An aspartate on a helix of HPr, a phosphocarrier protein from Eubacteriales, lay at the centre of the site this nanobody was modelled against. Every structure and every shift in binding below was computed, and none was checked by experiment.

The target: MVSEKITVKNPSGLHLRPAGILSNIASKCVSDVTLVKGDKRVNPKSVLVLMAAGIKCGDEITVECSGETEADDLKTIIDAIASGLGE

The starting nanobody: QVQLVESVGGLVQPGDSLRLSCAASGPTFSIIAMAWFRQVPGKEREFVSHIFSSGYTRYADSVEGRFTISRDSAKRTVYLQMNTLAPEDTAAYYCAASTGFPFTFRSVSDYDSWGQGTLVTVSS

Predicted complex (target, then binder):
Amino acid sequence: MVSEKITVKNPSGLHLRPAGILSNIASKCVSDVTLVKGDKRVNPKSVLVLMAAGIKCGDEITVECSGETEADDLKTIIDAIASGLGE
Amino acid sequence: QVQLVESVGGLVQPGDSLRLSCAASGPTFSIIAMAWFRQVPGKEREFVSHIFSSGYTRYADSVEGRFTISRDSAKRTVYLQMNTLAPEDTAAYYCAASTGFPFTFRSVSDYDSWGQGTLVTVSS
Repeated sequence: MVSEKITVKNPSGLHLRPAGILSNIASKCVSDVTLVKGDKRVNPKSVLVLMAAGIKCGDEITVECSGETEADDLKTIIDAIASGLGE
Repeated sequence: QVQLVESVGGLVQPGDSLRLSCAASGPTFSIIAMAWFRQVPGKEREFVSHIFSSGYTRYADSVEGRFTISRDSAKRTVYLQMNTLAPEDTAAYYCAASTGFPFTFRSVSDYDSWGQGTLVTVSS
């Protein structure tokens, strides 16, 4: 398992179109992917679960990846979030 | 269509520094990421670094700590500052841009616009 922290900076946070973009990218990852905010653990491969998590602009989250390709998948998810997710 | 033009590279000695630039033109507002790749003759083009419009950067392990990517959004230009150059850094360097959300941003196929390439030679 590998992990990295990142601050969500796009205005809508992980809602609406940004959530759709992130869930699509996460669904292509072979690793188990989890977003962690405080006590919440969120599977970003489900757009509905992701939007329900209430992750907003300015929130710091931890991305966790576990699996055979965990290091590359972590980079993939971090880069997706850092790209701004269309905002 | 986004168009990219790299600066002239150069011939340098080990330990020297060199700065490459890449000017973007066309619909540059649509650019999500800009990147540098390099290619040693006989090998595949390999990822060097990328930068997002937000300023977030990533580096290949082989160049981290020695190379710095930066951008000037007002001038639509990306830079690669290459410090502590070694003979293994000899390659054709290519500027690239992506207007979409590819899977990784680290593969050649993730970028839809490319410069012509510029040669950097580090003598031994």

With each chain numbered sequentially, that aspartate was the target's Asp79, salt-bridged to the nanobody's Arg58 in CDR2 and Arg106 in CDR3. All mutations were made in the nanobody, and the residues it touched belong to the target. Each mutant was built on and compared with the parent sequence, the best design so far.

The first mutant changed serine 54 to asparagine, phenylalanine 101 to tyrosine and proline 102 to glycine. Ser54 had hydrogen-bonded to the target's Ala82 backbone, Phe101 had rested against Ile21, Leu85 and Gly86, and Pro102 had grazed Ile25. The mutant came out behind in the prediction. Asn54 added contact with Ser83, but Tyr101 kept only Ile21, and the nanobody's His50 and Phe52 let go of Asp79, losses that may have outweighed the gains.

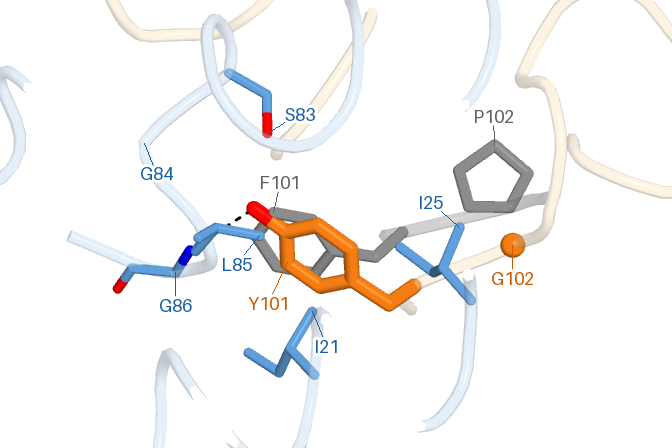
Phenylalanine 101 to tyrosine and proline 102 to glycine near Ile21 and Leu85, with old side chains gray, new ones orange and target residues blue. Each close-up shows one of several predicted models, with close polar atoms joined by dashes; only those that persist from model to model count as bonds in the text.

Next came arginine 58 to tyrosine, phenylalanine 103 to glutamine and threonine 104 to leucine. Arg58 had contacted Lys75 and Asp79, Phe103 had nestled among Ile25, Lys28, Cys29 and Thr76, and Thr104 had brushed Thr76 and Asp79. The modelled interaction got much weaker. No reliable pose emerged, plausibly because a salt bridge and aromatic packing disappeared together.

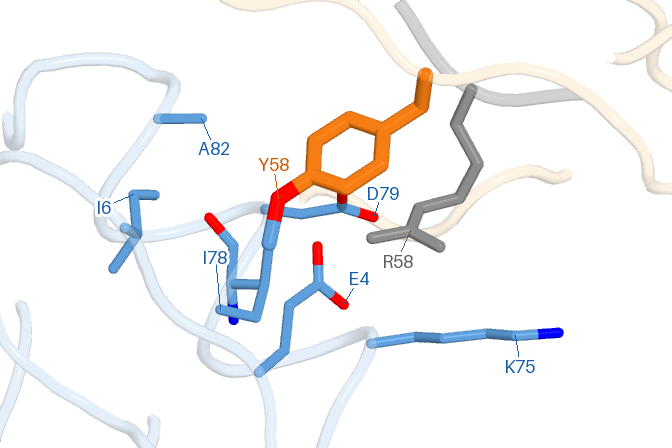
Arginine 58 to tyrosine beside the target's Lys75 and Asp79.

Another mutant combined phenylalanine 52 to aspartate, threonine 104 to isoleucine and arginine 106 to leucine. Phe52 had covered Asp79, Ala82 and Ser83, while Arg106 had supplemented its salt bridge with hydrogen bonds to Thr76 and the Asp72 backbone. The set was predicted to be strongly deleterious, and the nanobody could not be placed confidently. Removing a positive charge and adding a negative one near Asp79 probably contributed.

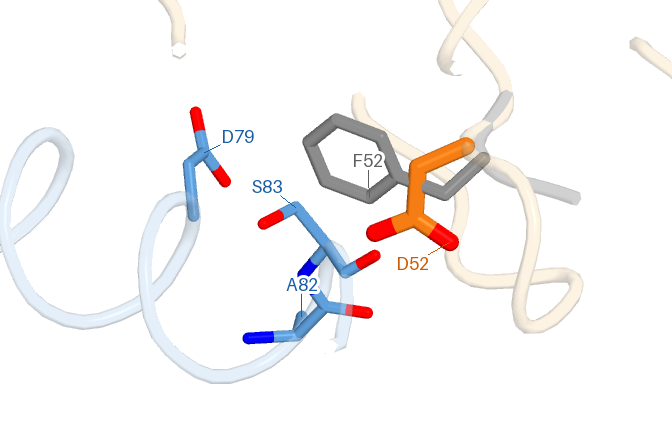
Phenylalanine 52 to aspartate, overlaid on the parent's pose, near the target's Asp79 and Ser83.

Serine 54 to asparagine and phenylalanine 101 to tyrosine then returned alongside glycine 100 to aspartate, at a position without steady contact. This mutant came out ahead in the prediction and became the parent sequence. Asn54 kept the bond to Ala82, and Asp100 stayed free. Tyr101 preserved the old ring's packing and added a hydrogen bond to the Gly86 backbone, a possible source of the gain, although no mutation was isolated.

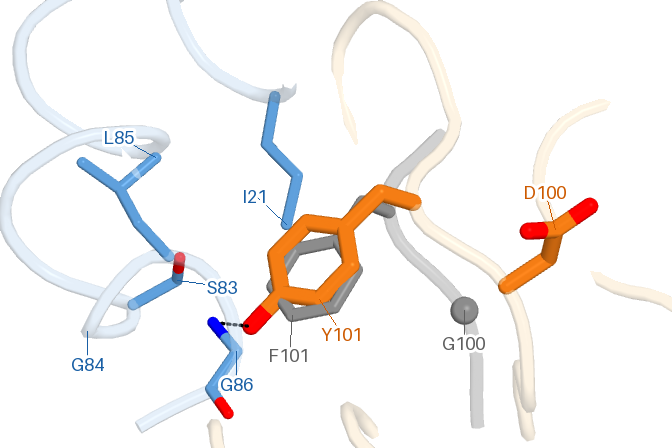
Phenylalanine 101 to tyrosine and glycine 100 to aspartate near the target's Ile21, Leu85 and Gly86.

Tyrosine 56 to tryptophan, arginine 58 to tyrosine, tyrosine 101 to serine and phenylalanine 103 to isoleucine followed. Tyr56 had hydrogen-bonded to Asp79 and leaned on Ala82, and the other residues all touched the target too. Predicted binding fell sharply, leaving no dependable arrangement. Disturbing both CDR2 and CDR3 likely left too little to hold on with.

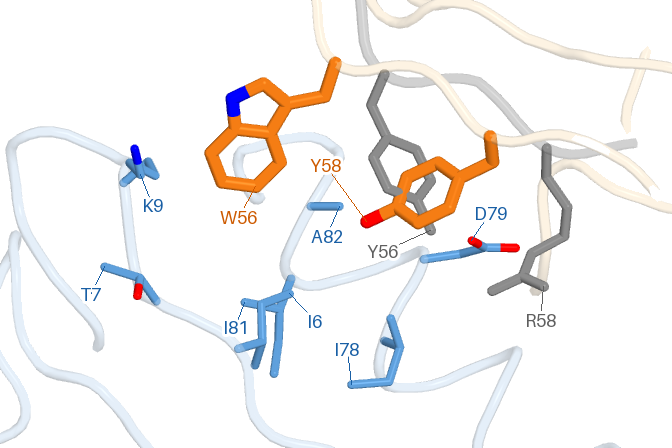
Tyrosine 56 to tryptophan and arginine 58 to tyrosine near the target's Asp79 and Ala82.

Serine 98 to alanine altered a CDR3 residue with no lasting target contact. It was predicted to be deleterious. Ala98 also stayed off the target, and the nanobody's Tyr101 even gained hydrogen bonds, so the contacts did not explain the result.

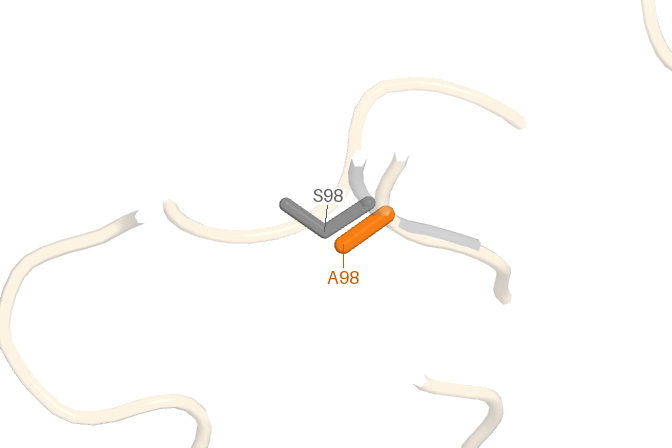
Serine 98 to alanine, with no target residue close enough to draw.

The next mutant carried tyrosine 56 to glutamine, tyrosine 101 to aspartate, phenylalanine 103 to tyrosine and threonine 104 to valine. The old residues had reached from the target's Asp79 and Thr76 across to Lys28 and Ile21. It came out far behind in the prediction, with an uncertain pose, perhaps because so much aromatic packing changed at once.

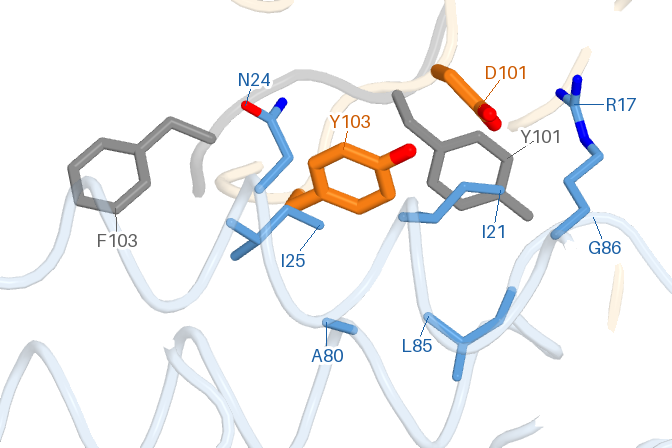
Phenylalanine 103 to tyrosine and tyrosine 101 to aspartate, overlaid on the parent's pose, near the target's Ile21 and Ile25.

Tyrosine 56 to histidine and arginine 58 to phenylalanine changed partners of Asp79, while phenylalanine 103 to valine replaced the ring against Lys28, Cys29 and Thr76. Together they made the modelled interaction much weaker. His56 lacked the hydrogen bond, Phe58 packed without a salt bridge, and Val103 held only Lys28. Polar and nonpolar losses probably added up.

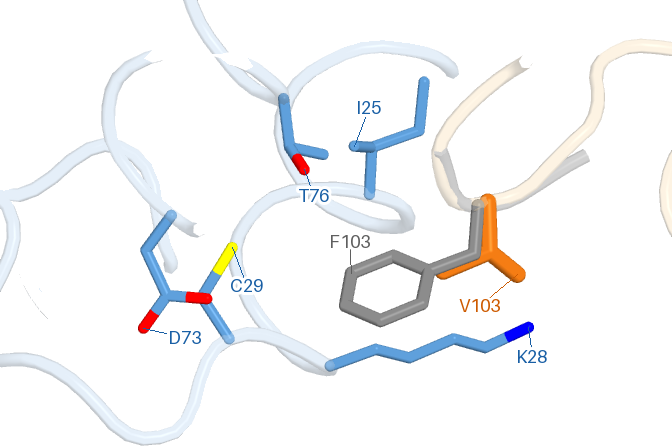
Phenylalanine 103 to valine beside the target's Lys28, Cys29 and Thr76.

Tyrosine 101 to aspartate, on its own, exchanged the ring lying on Ile21, Leu85 and Gly86. This was predicted to be highly deleterious. Asp101 made no steady contact, suggesting that a short, charged side chain suited this greasy patch poorly.

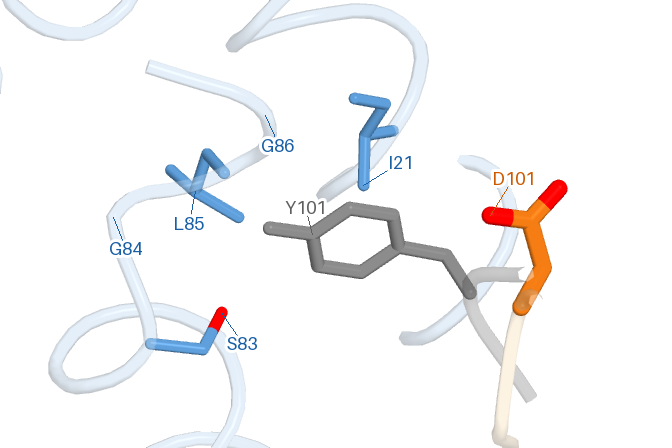
Tyrosine 101 to aspartate near the target's Ile21, Leu85 and Gly86.

Phenylalanine 103 to valine was also tried alone, at the spot touching Lys28, Cys29 and Thr76. The mutant came out behind in the prediction. Val103 only skimmed Ile25, Lys28 and Thr76, apparently too small to fill the ring's place.

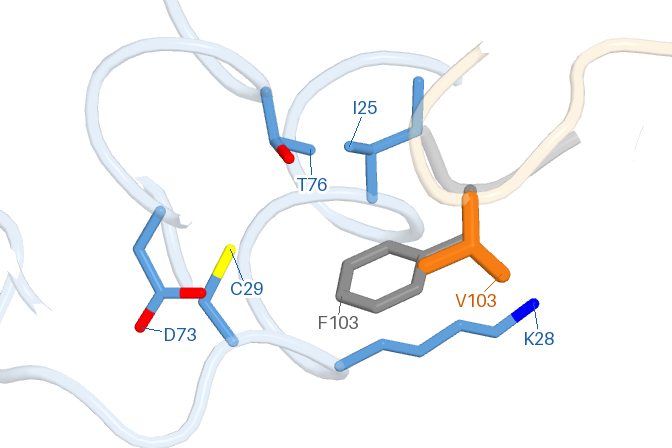
Phenylalanine 103 to valine among the target's Ile25, Lys28 and Thr76.

Arginine 58 to asparagine replaced a side chain paired with Asp79 but also close to the like-charged Lys75. The modelled interaction got weaker. Asn58 hydrogen-bonded to both, while the nanobody's Phe52 lost some packing. Neutral hydrogen bonds seemed an incomplete substitute for the salt bridge.

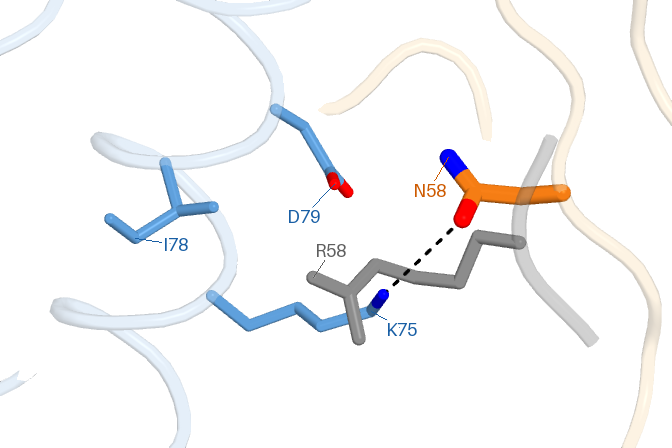
Arginine 58 to asparagine beside the target's Lys75 and Asp79.

Phenylalanine 52 to glutamate and arginine 58 to tyrosine, both at contacts with Asp79, were joined by asparagine 54 to serine and tyrosine 101 to phenylalanine, at residues bonded to the target's backbone. The prediction put this mutant far behind, without a trustworthy pose. Glutamate may have repelled Asp79 just as the arginine's attraction vanished.

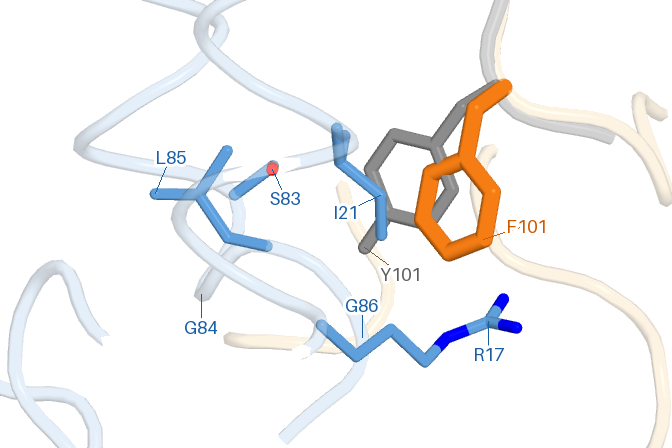
Tyrosine 101 to phenylalanine, overlaid on the parent's pose, near the target's Ile21 and Gly86.

Then came phenylalanine 29 to glutamate in CDR1, with proline 102 to glycine, threonine 104 to serine and serine 109 to glutamate in CDR3. Only Pro102 and Thr104 had touched the target, both lightly. The combination was predicted to be beneficial and became the parent sequence. Ser104 settled against Thr76, the nanobody's Asn54 gained a bond to the Ser83 backbone, and neither glutamate made steady contact. Smaller loop residues may have seated CDR3 better, though no single mutation could be credited.

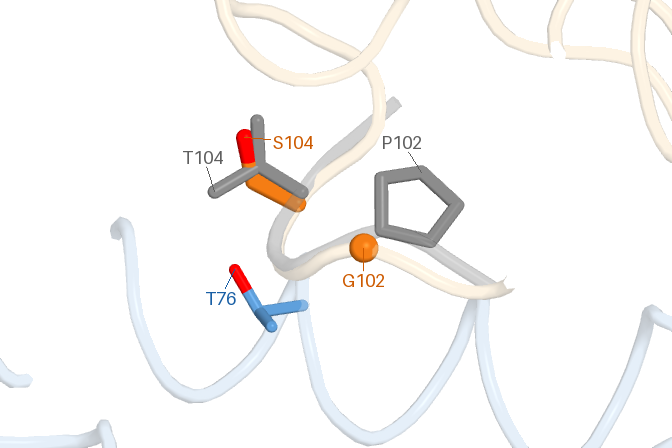
Threonine 104 to serine and proline 102 to glycine, with the target's Thr76.

Phenylalanine 52 to alanine, tyrosine 101 to tryptophan and arginine 106 to threonine changed residues touching Ser83, the Ile21 patch and Asp79, respectively. The modelled interaction became far weaker, and no convincing complex formed. The missing salt bridge was one plausible cause, inseparable here from the altered rings.

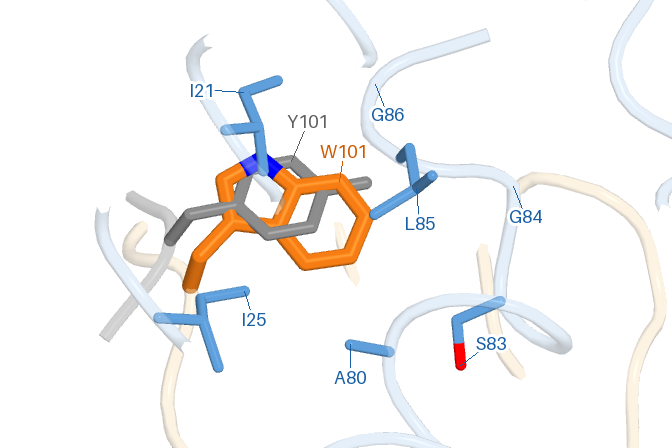
Tyrosine 101 to tryptophan near the target's Ile21, Ile25 and Leu85.

Phenylalanine 105 to leucine involved a residue that had originally touched Ser83 but no longer did so steadily. The mutant came out ahead in the prediction and was carried forward. Leu105 made no firm contact either, but the nanobody's Phe52 regained Asp79 and its Tyr101 reached Ile25, hinting at an indirect effect on loop position.

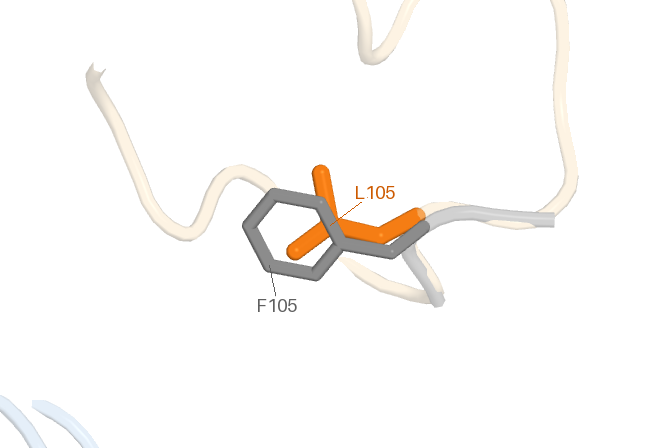
Phenylalanine 105 to leucine, with no target residue within drawing distance.

Asparagine 54 to serine, serine 98 to alanine, tyrosine 101 to phenylalanine and leucine 105 to phenylalanine came together. Asn54 had bonded to the backbone of Ala82 and Ser83, and Tyr101 to that of Gly86, while the others lacked steady contacts. The set was predicted to be deleterious. The bonds to Ser83 and Gly86 disappeared, as did one from the nanobody's Gly102 backbone to Lys28, which together might account for the decline.

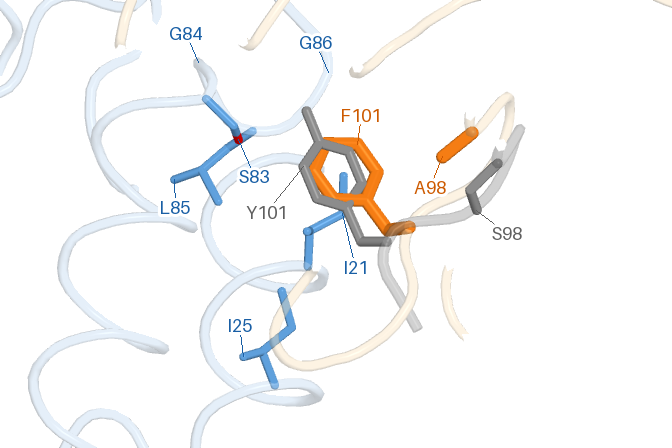
Tyrosine 101 to phenylalanine and serine 98 to alanine, with the target's Ile21 and Gly86.

Phenylalanine 103 to leucine revisited the ring against Lys28, Cys29 and Thr76. The modelled interaction got much weaker. Leu103 found no stable contact, and the nanobody's Tyr101 lost Ile25, Leu85 and its bond to Gly86. Hydrophobicity alone seemed insufficient, and the flat ring may also have braced the loop.

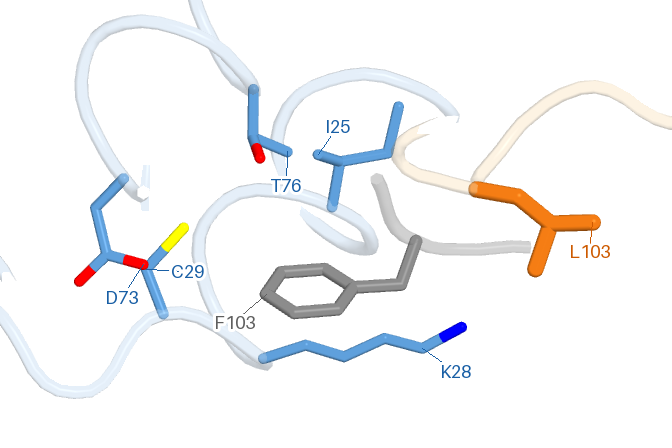
Phenylalanine 103 to leucine beside the target's Lys28, Cys29 and Thr76.

Tyrosine 56 to tryptophan, by itself, swapped the residue bonded to Asp79 and resting on Ala82. It was predicted to be severely deleterious, with the pose left unresolved. The larger ring probably fitted poorly, and it had no hydroxyl to offer Asp79.

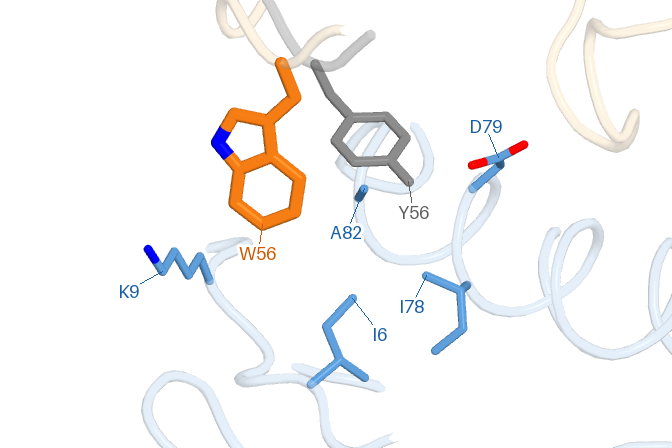
Tyrosine 56 to tryptophan near the target's Ile78, Asp79 and Ala82.

Phenylalanine 52 to aspartate, phenylalanine 103 to glutamine and serine 104 to leucine replaced residues lying against Asp79, Lys28 and Thr76, respectively. This mutant came out far behind in the prediction and had no well-defined placement. Charge repulsion and lost aromatic packing were both likely contributors.

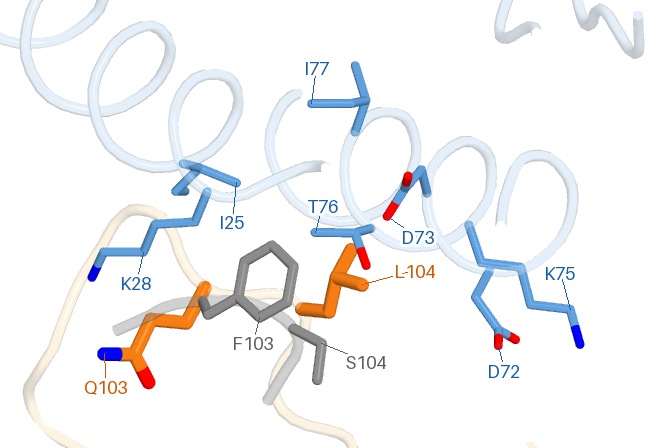
Phenylalanine 103 to glutamine and serine 104 to leucine, overlaid on the parent's pose, near the target's Lys28 and Thr76.

The best design overall was the mutant that introduced Leu105, which also inherited Glu29, Asn54, Asp100, Tyr101, Gly102, Ser104 and Glu109. It came out far ahead of the starting nanobody in the prediction, with a confidently modelled interface.

Its sequence: QVQLVESVGGLVQPGDSLRLSCAASGPTESIIAMAWFRQVPGKEREFVSHIFSNGYTRYADSVEGRFTISRDSAKRTVYLQMNTLAPEDTAAYYCAASTDYGFSLRSVEDYDSWGQGTLVTVSS

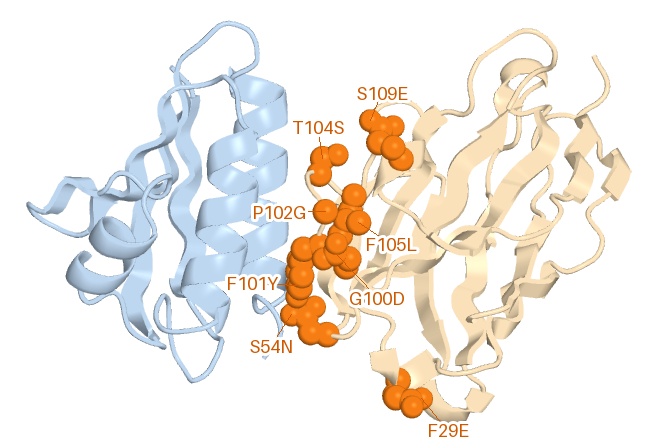
The whole final complex, with the target pale blue, the nanobody pale orange and side chains that differ from the start as orange spheres.

The predictions favored a binder that surrounded the target's Asp79 with positive charge from Arg58 and Arg106, hydrogen bonds from His50 and Tyr56, and packing from Phe52. In CDR3 they favored phenylalanine at 103 against Lys28, Cys29 and Thr76, and tyrosine at 101, whose ring covered Ile21, Ile25 and Leu85 while it bonded to the Gly86 backbone. Leucine at 105 appeared to help indirectly, whereas the nanobody's Asn54, Gly102 and Ser104 were supported only in combinations. The predictions argued against smaller aliphatic residues at 103, aspartate at 101, tryptophan at 56, alanine at 98 and giving up the charge at 58. On evidence from combined mutations alone, they also disfavored an acid at 52 and the loss of Arg106.